# Antibody Fv edits at a modelled cerato-platanin interface

The target is cerato-platanin from the fungus Postia placenta, a member of a family of small secreted fungal proteins. The binder is an antibody Fv, a heavy-chain variable domain (HC) paired with a light-chain variable domain (LC). Every structure and ranking here is computed by a model judging the interface; none is measured. Residues are numbered sequentially along each chain shown.

Target sequence: MKLTTLLTSALYLVPVVLAQQYNITYNAFYNDGDSSLSFTACSRLIPTDPVLASFHDFPYIGGTSAITSENTTACGTCWQLDYNGNSIYITAVDTAEAGFFNLTHYAFEKLTDGQTGDYVSAIATEVDSSHCGFCPGVYHSSSEYEQVF

Starting design: VH: DVQLQESGPSLVKPSQTLSLTCSVTGDSITNGVWSWIRKFPGNRLEYMGYVDFIGITNYNPSLKSRISITRDTSKNQYYLDLNSVTTEDTATYYCANFSLTYWGQGTLVTVSA VL: DIVLTQSPATLSVTPGNSVSLSCRASQSDIGMSHWYQQKSHESPRLLIKYDDMRESGIPSRFRGRGRGTRFRLSINSVETEDFGMYFCQQKDGLLYTFGGGTKLEIK

In the starting design, the two chains cover neighbouring parts of the target. HC Asn31, Val33 and Phe53 lie against a largely nonpolar patch that includes target Phe39, Ile46, Pro50 and Val51. In CDR-H3, HC Asn97, Phe98 and Ser99 all hydrogen-bond to target Asp34, and the Phe98 ring also rests on target Val51, Ala53 and Ser54. On the LC side, Met32 and Tyr50 meet target Phe58, Pro59 and Pro136, Asp52 pairs with target Tyr106 and Lys110, and Lys91 hydrogen-bonds to the backbone of target Ala53 and Ser54. This design is the first template; a candidate replaces it only by ranking better.

1. The first candidate carries one edit in CDR-H2, HC Phe53→Trp. It ranks worse, and the template stays. Phe53 sits against target Ser36, Ile46 and Pro50; Trp53 keeps all three and adds target Val51. The extra contact brings no predicted benefit, perhaps because the larger ring system fits this patch less comfortably.

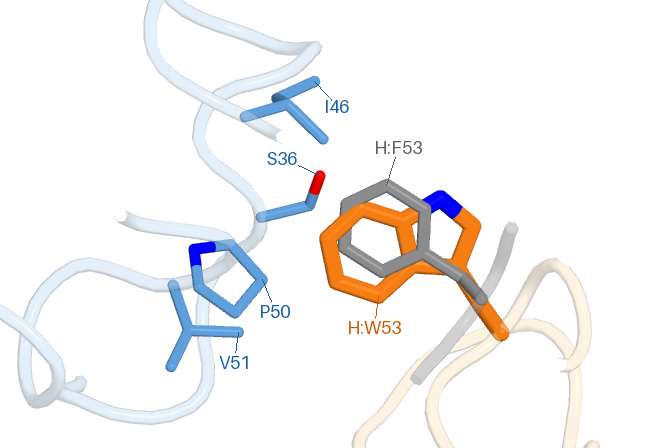
HC Phe53→Trp, with the old side chain in gray, the new one in orange and target Ser36, Ile46, Pro50 and Val51 in blue. Dashes in these pictures mark polar contacts in a single prediction; only those that persist from model to model count as bonds in the text.

2. This candidate combines HC Val33→Pro, HC Phe98→Val and LC Leu94→Val. It is far less likely to bind, by the model, and the template is kept. Val33 covers target Pro50 and Val51, Phe98 covers target Val51, Ala53 and Ser54 while its backbone bonds to target Asp34, and LC Leu94 touches target Ser54. The model cannot place the variant reliably, so its new contacts are unknown. Losing the Phe98 ring may contribute, but the three edits are not separated.

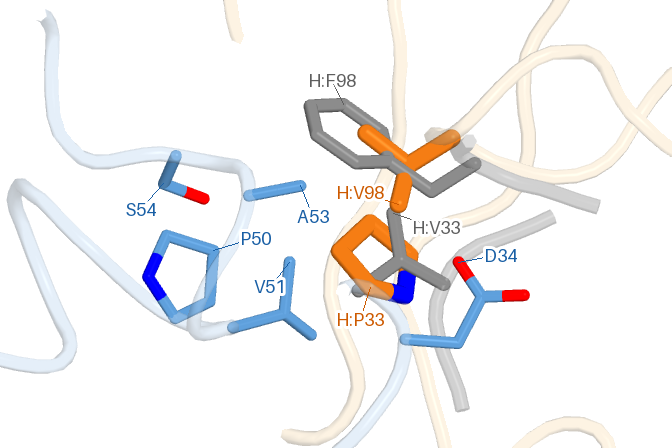
HC Phe98→Val and HC Val33→Pro, with target Asp34, Pro50, Val51, Ala53 and Ser54.

3. In CDR-L1, the edit is LC Gly31→Asn. The modelled interaction gets weaker, leaving the template as it was. Gly31 only grazes target His56, and Asn31 makes no lasting contact at all. The losses appear elsewhere: HC Phe53 leaves target Ser36, LC Met32 leaves target Pro136, and LC Arg70 leaves target Phe149. A side chain where glycine had none may disturb the surrounding fit.

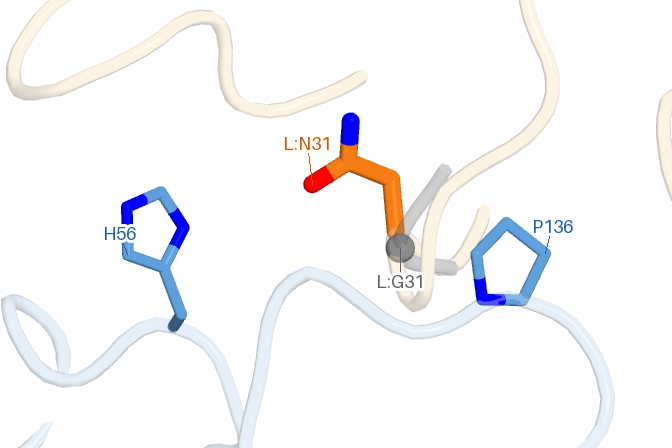
LC Gly31→Asn, with target His56 and Pro136.

4. Three edits come together here: HC Ser99→Glu, LC Ile30→Phe and LC Met32→Arg. The candidate ranks far worse and is not carried forward. In the template, Ser99 hydrogen-bonds to target Asp34 through both backbone and side chain, Ile30 brushes target Cys135 and Pro136, and Met32 sits on target Pro59 and Pro136. No trustworthy placement emerges for the variant. Glu99 would bring a second negative charge close to Asp34, a plausible source of repulsion, though the other two edits could be equally to blame.

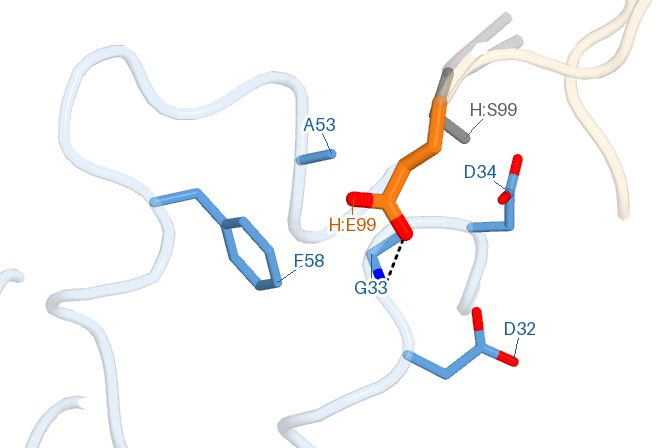
HC Ser99→Glu, with target Asp32, Gly33, Asp34, Ala53 and Phe58.

5. The next candidate joins HC Asp52→Val, LC Asp29→Leu and LC Met32→Tyr. By the model, binding becomes much less likely, so the template holds. Val52 gains a firmer contact with target Pro50, which Asp52 only grazes, while position 29 has no lasting contact before or after. Tyr32 gives up target Pro59 and Pro136 for target Tyr60. HC Phe53 also loses target Pro50, and the LC Tyr50 backbone loses its hydrogen bond to target Tyr106. These losses fit the poorer ranking, but cannot be assigned to one edit.

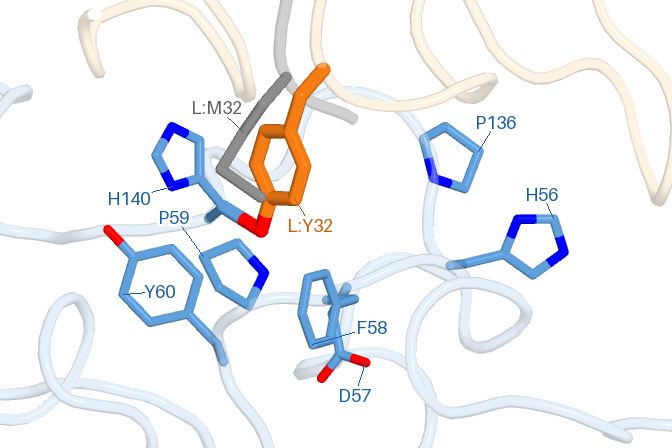
LC Met32→Tyr, with target His56, Asp57, Phe58, Pro59, Tyr60, Pro136 and His140.

6. A single edit in CDR-L2 follows, LC Met53→Leu. It ranks better and becomes the new template. Both side chains are nonpolar and both lie against target Tyr106. With Leu53 in place, neighbouring LC Tyr50 also packs against Tyr106, while LC Arg70 gives up target Phe149. The added contact at Tyr106 may help, although the overall change in contacts is small.

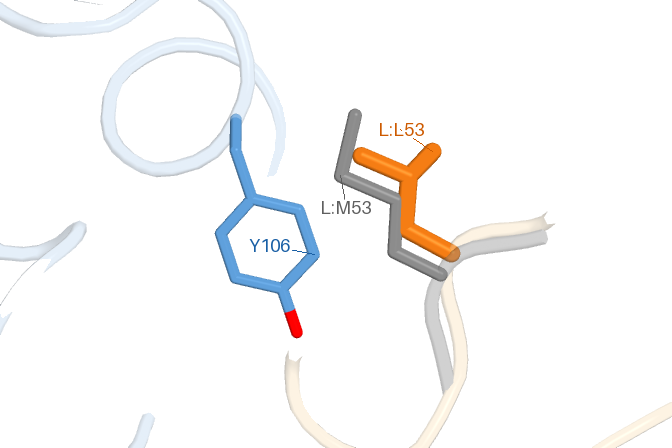
LC Met53→Leu, with target Tyr106.

7. Built on the Leu53 template, this candidate has HC Phe98→Val, LC Met32→Leu and LC Leu53→Phe. The modelled interaction becomes far weaker, and the template is unchanged. Phe98 holds target Asp34 through its backbone and covers target Val51, Ala53 and Ser54; Met32 now reaches target Pro59, Tyr60 and Pro136; Leu53 lies on target Tyr106. The variant has no dependable modelled position. This is the second poor result containing Val98, but again it comes with other edits, so the evidence against valine is only suggestive.

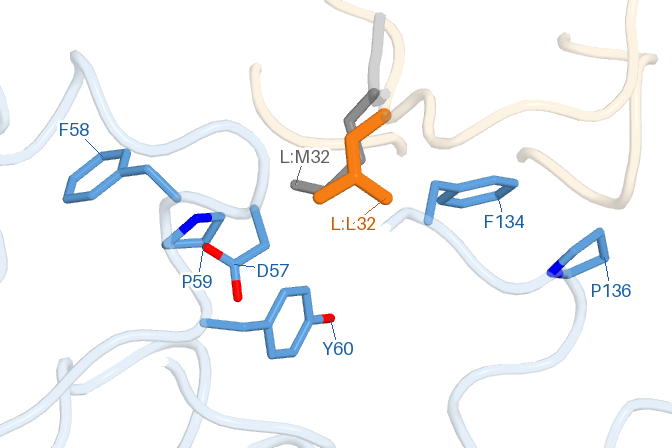
LC Met32→Leu, with target Asp57, Phe58, Pro59, Tyr60, Phe134 and Pro136.

8. In CDR-H3, HC Ser99→Thr is tried alone. Its ranking is essentially level with the template, which is retained. Thr99 keeps both the backbone and the side-chain hydrogen bonds to target Asp34, and adds packing against target Gly33 and Asp34. Threonine retains serine's hydroxyl and is only slightly larger, which probably explains why it is tolerated.

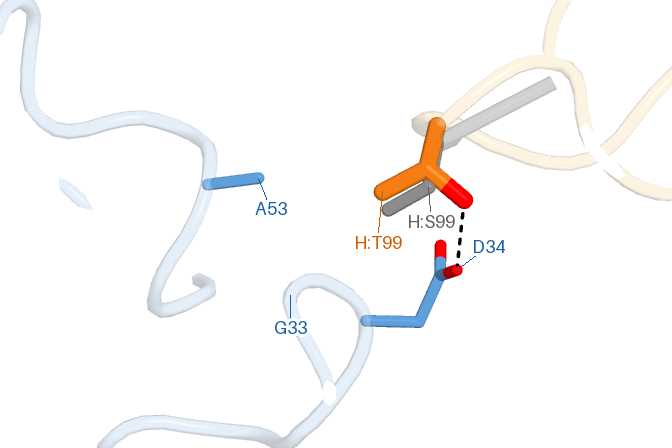
HC Ser99→Thr, with target Gly33, Asp34 and Ala53.

9. The same position is changed again, this time HC Ser99→Asn. The candidate falls far behind the template, which remains in use. Ser99 offers two kinds of hydrogen bond to target Asp34; for Asn99, the model gives no reliable arrangement. As the edit stands alone, the drop belongs to it. Asparagine is polar too, so its greater bulk is a likelier problem than polarity.

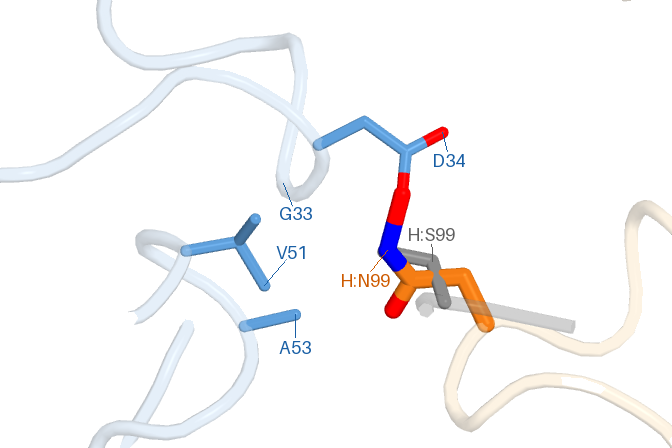
HC Ser99→Asn, with target Gly33, Asp34, Val51 and Ala53.

10. In CDR-L3, the edit is LC Lys91→Ile. It makes the design far less likely to bind, by the model, and is not kept. The Lys91 side chain hydrogen-bonds to the backbone of target Ser54 and packs against that residue. Ile91 only skims target Ala53 and His56, and HC Asp52 loses its contact with target Pro50. Isoleucine cannot replace lysine's polar interaction, a likely reason for the fall.

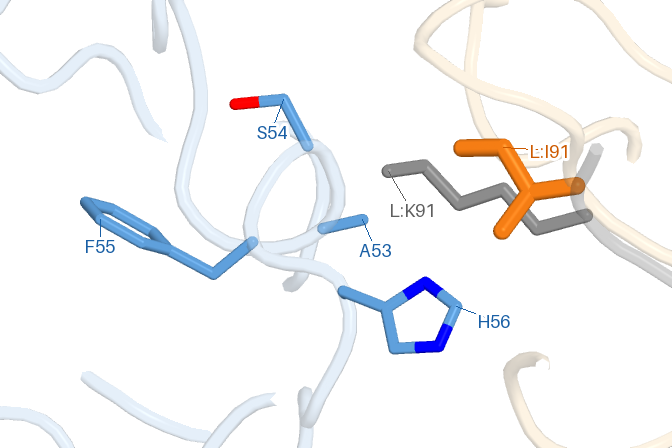
LC Lys91→Ile, with target Ala53, Ser54, Phe55 and His56.

11. LC Asp29→Phe tests CDR-L1 by itself. There is no meaningful change in rank, and the template carries on. Asp29 packs against target Phe134, whereas Phe29 makes only slight contact with target Cys135. The contacts do not explain why losing one and gaining so little leaves the ranking level.

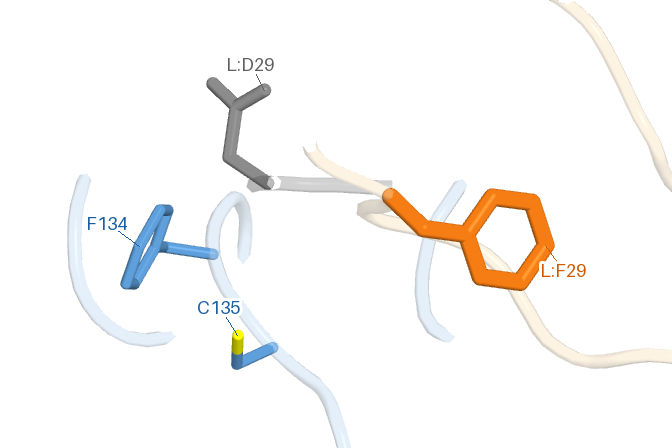
LC Asp29→Phe, with target Phe134 and Cys135.

12. Three edits are combined: HC Ile56→Lys, HC Ser99→Thr and LC Leu94→His. The modelled interaction gets stronger, and this candidate becomes the template. Ile56 merely grazes target Pro47, but the Lys56 side chain hydrogen-bonds to that residue's backbone. Thr99 keeps its bonds to target Asp34 and packs on target Gly33 and Asp34, as before. His94 trades Leu94's packing on target Ser54 for light touches on target Thr48, Asp49 and Ser54. Since Thr99 alone is neutral on the same template, the new Lys56 bond is a plausible contributor, but its share is not isolated from that of His94.

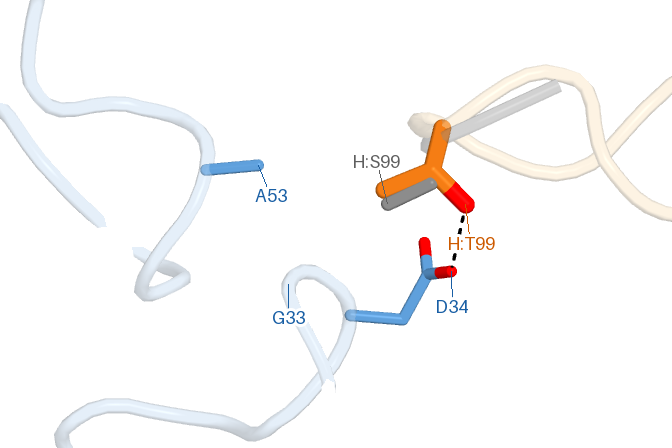
HC Ser99→Thr, with target Gly33, Asp34 and Ala53.

13. In CDR-L2, LC Asp52→Tyr is the only edit. It ranks far worse, so the template stands. Asp52 hydrogen-bonds to target Tyr106, packs on it and forms a salt bridge with target Lys110. Tyr52 still packs on both residues but loses the polar links. Elsewhere, LC Asp29 gains a hydrogen bond to target His56, and LC Met32 exchanges target Pro136 for Pro59. Removing the negative charge opposite Lys110 is the likeliest cause.

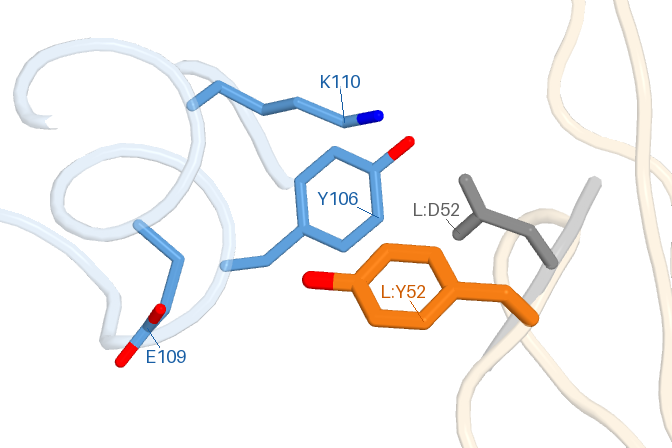
LC Asp52→Tyr, with target Tyr106, Glu109 and Lys110.

14. This candidate brings together HC Asp52→Glu, LC Ile30→Leu and LC Asp52→Leu. Its predicted binding is far weaker, and the template is again retained. HC Asp52 packs on target Pro50, LC Ile30 lightly touches target His56, Cys135 and Pro136, and LC Asp52 makes the same links to target Tyr106 and Lys110 as before. The variant cannot be positioned with confidence. Leu52 cannot form the salt bridge, which agrees with the Tyr52 result, but the other edits may add to the loss.

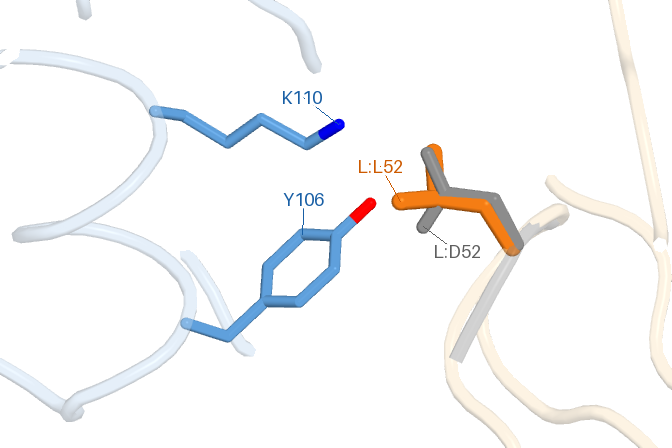
LC Asp52→Leu, with the variant laid onto the earlier design's pose and target Tyr106 and Lys110 shown.

15. The edit HC Phe98→Tyr returns to CDR-H3. The candidate ranks about level with the template, which is not replaced. Tyr98 keeps the backbone hydrogen bond to target Asp34 and the packing on target Val51, Ala53 and Ser54, while LC His94 gains a hydrogen bond to target Asp49. Keeping an aromatic ring probably preserves the contact surface, and the added bond brings no clear predicted gain.

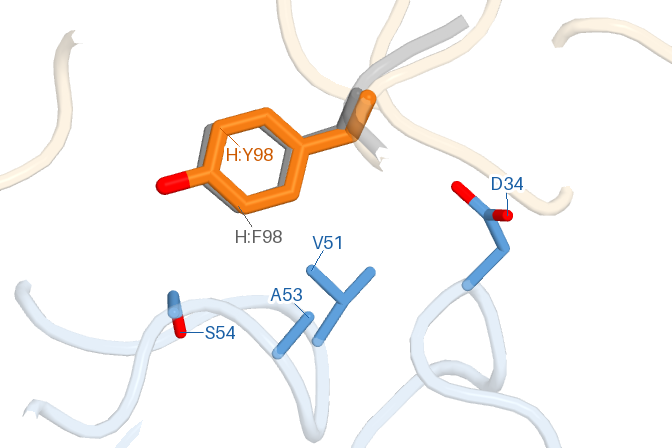
HC Phe98→Tyr, with target Asp34, Val51, Ala53 and Ser54.

The best design overall is the template from candidate 12. It carries HC Ile56→Lys, HC Ser99→Thr, LC Met53→Leu and LC Leu94→His, and ranks far better than the starting design, by the model.

Final design: VH: DVQLQESGPSLVKPSQTLSLTCSVTGDSITNGVWSWIRKFPGNRLEYMGYVDFIGKTNYNPSLKSRISITRDTSKNQYYLDLNSVTTEDTATYYCANFTLTYWGQGTLVTVSA VL: DIVLTQSPATLSVTPGNSVSLSCRASQSDIGMSHWYQQKSHESPRLLIKYDDLRESGIPSRFRGRGRGTRFRLSINSVETEDFGMYFCQQKDGHLYTFGGGTKLEIK

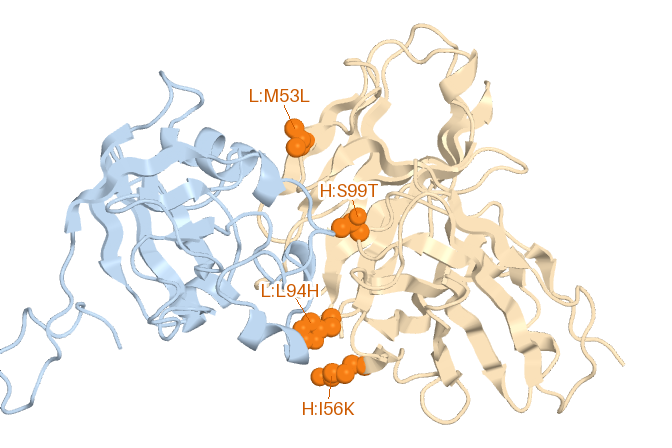
The whole final complex, with the target in pale blue, the binder in pale orange and side chains that differ from the start as orange spheres.

**What this target wants from a binder**The predictions favor a binder that matches polar groups at a few fixed points and fills the nonpolar surface between them. Target Asp34 suits a small hydroxyl side chain at HC 99: serine and threonine rank alike, asparagine alone is far worse, and glutamate appears only in a failed combination. Target Lys110 and Tyr106 favor a negative charge at LC 52, where tyrosine alone costs a great deal and leucine fails alongside other edits. The backbone around target Ser54 favors lysine at LC 91 over isoleucine.

Among the nonpolar contacts, HC 98 accepts phenylalanine or tyrosine against target Val51, Ala53 and Ser54; valine looks poor, but is never tested alone. HC 53 favors phenylalanine over tryptophan, and LC 53 favors leucine over methionine against target Tyr106. Methionine at LC 32 is best left alone for now, since arginine, tyrosine and leucine all occur in failed combinations, none of which isolates it. Glycine is preferred to asparagine at LC 31, while LC 29 tolerates aspartate or phenylalanine.

Lysine at HC 56 and histidine at LC 94 belong to an improved combination, so their separate value remains open. The main things to avoid are bulk near target Asp34, loss of charge opposite target Lys110, and the assumption that more contacts mean a better predicted binder: HC Trp53 gains one and still ranks worse.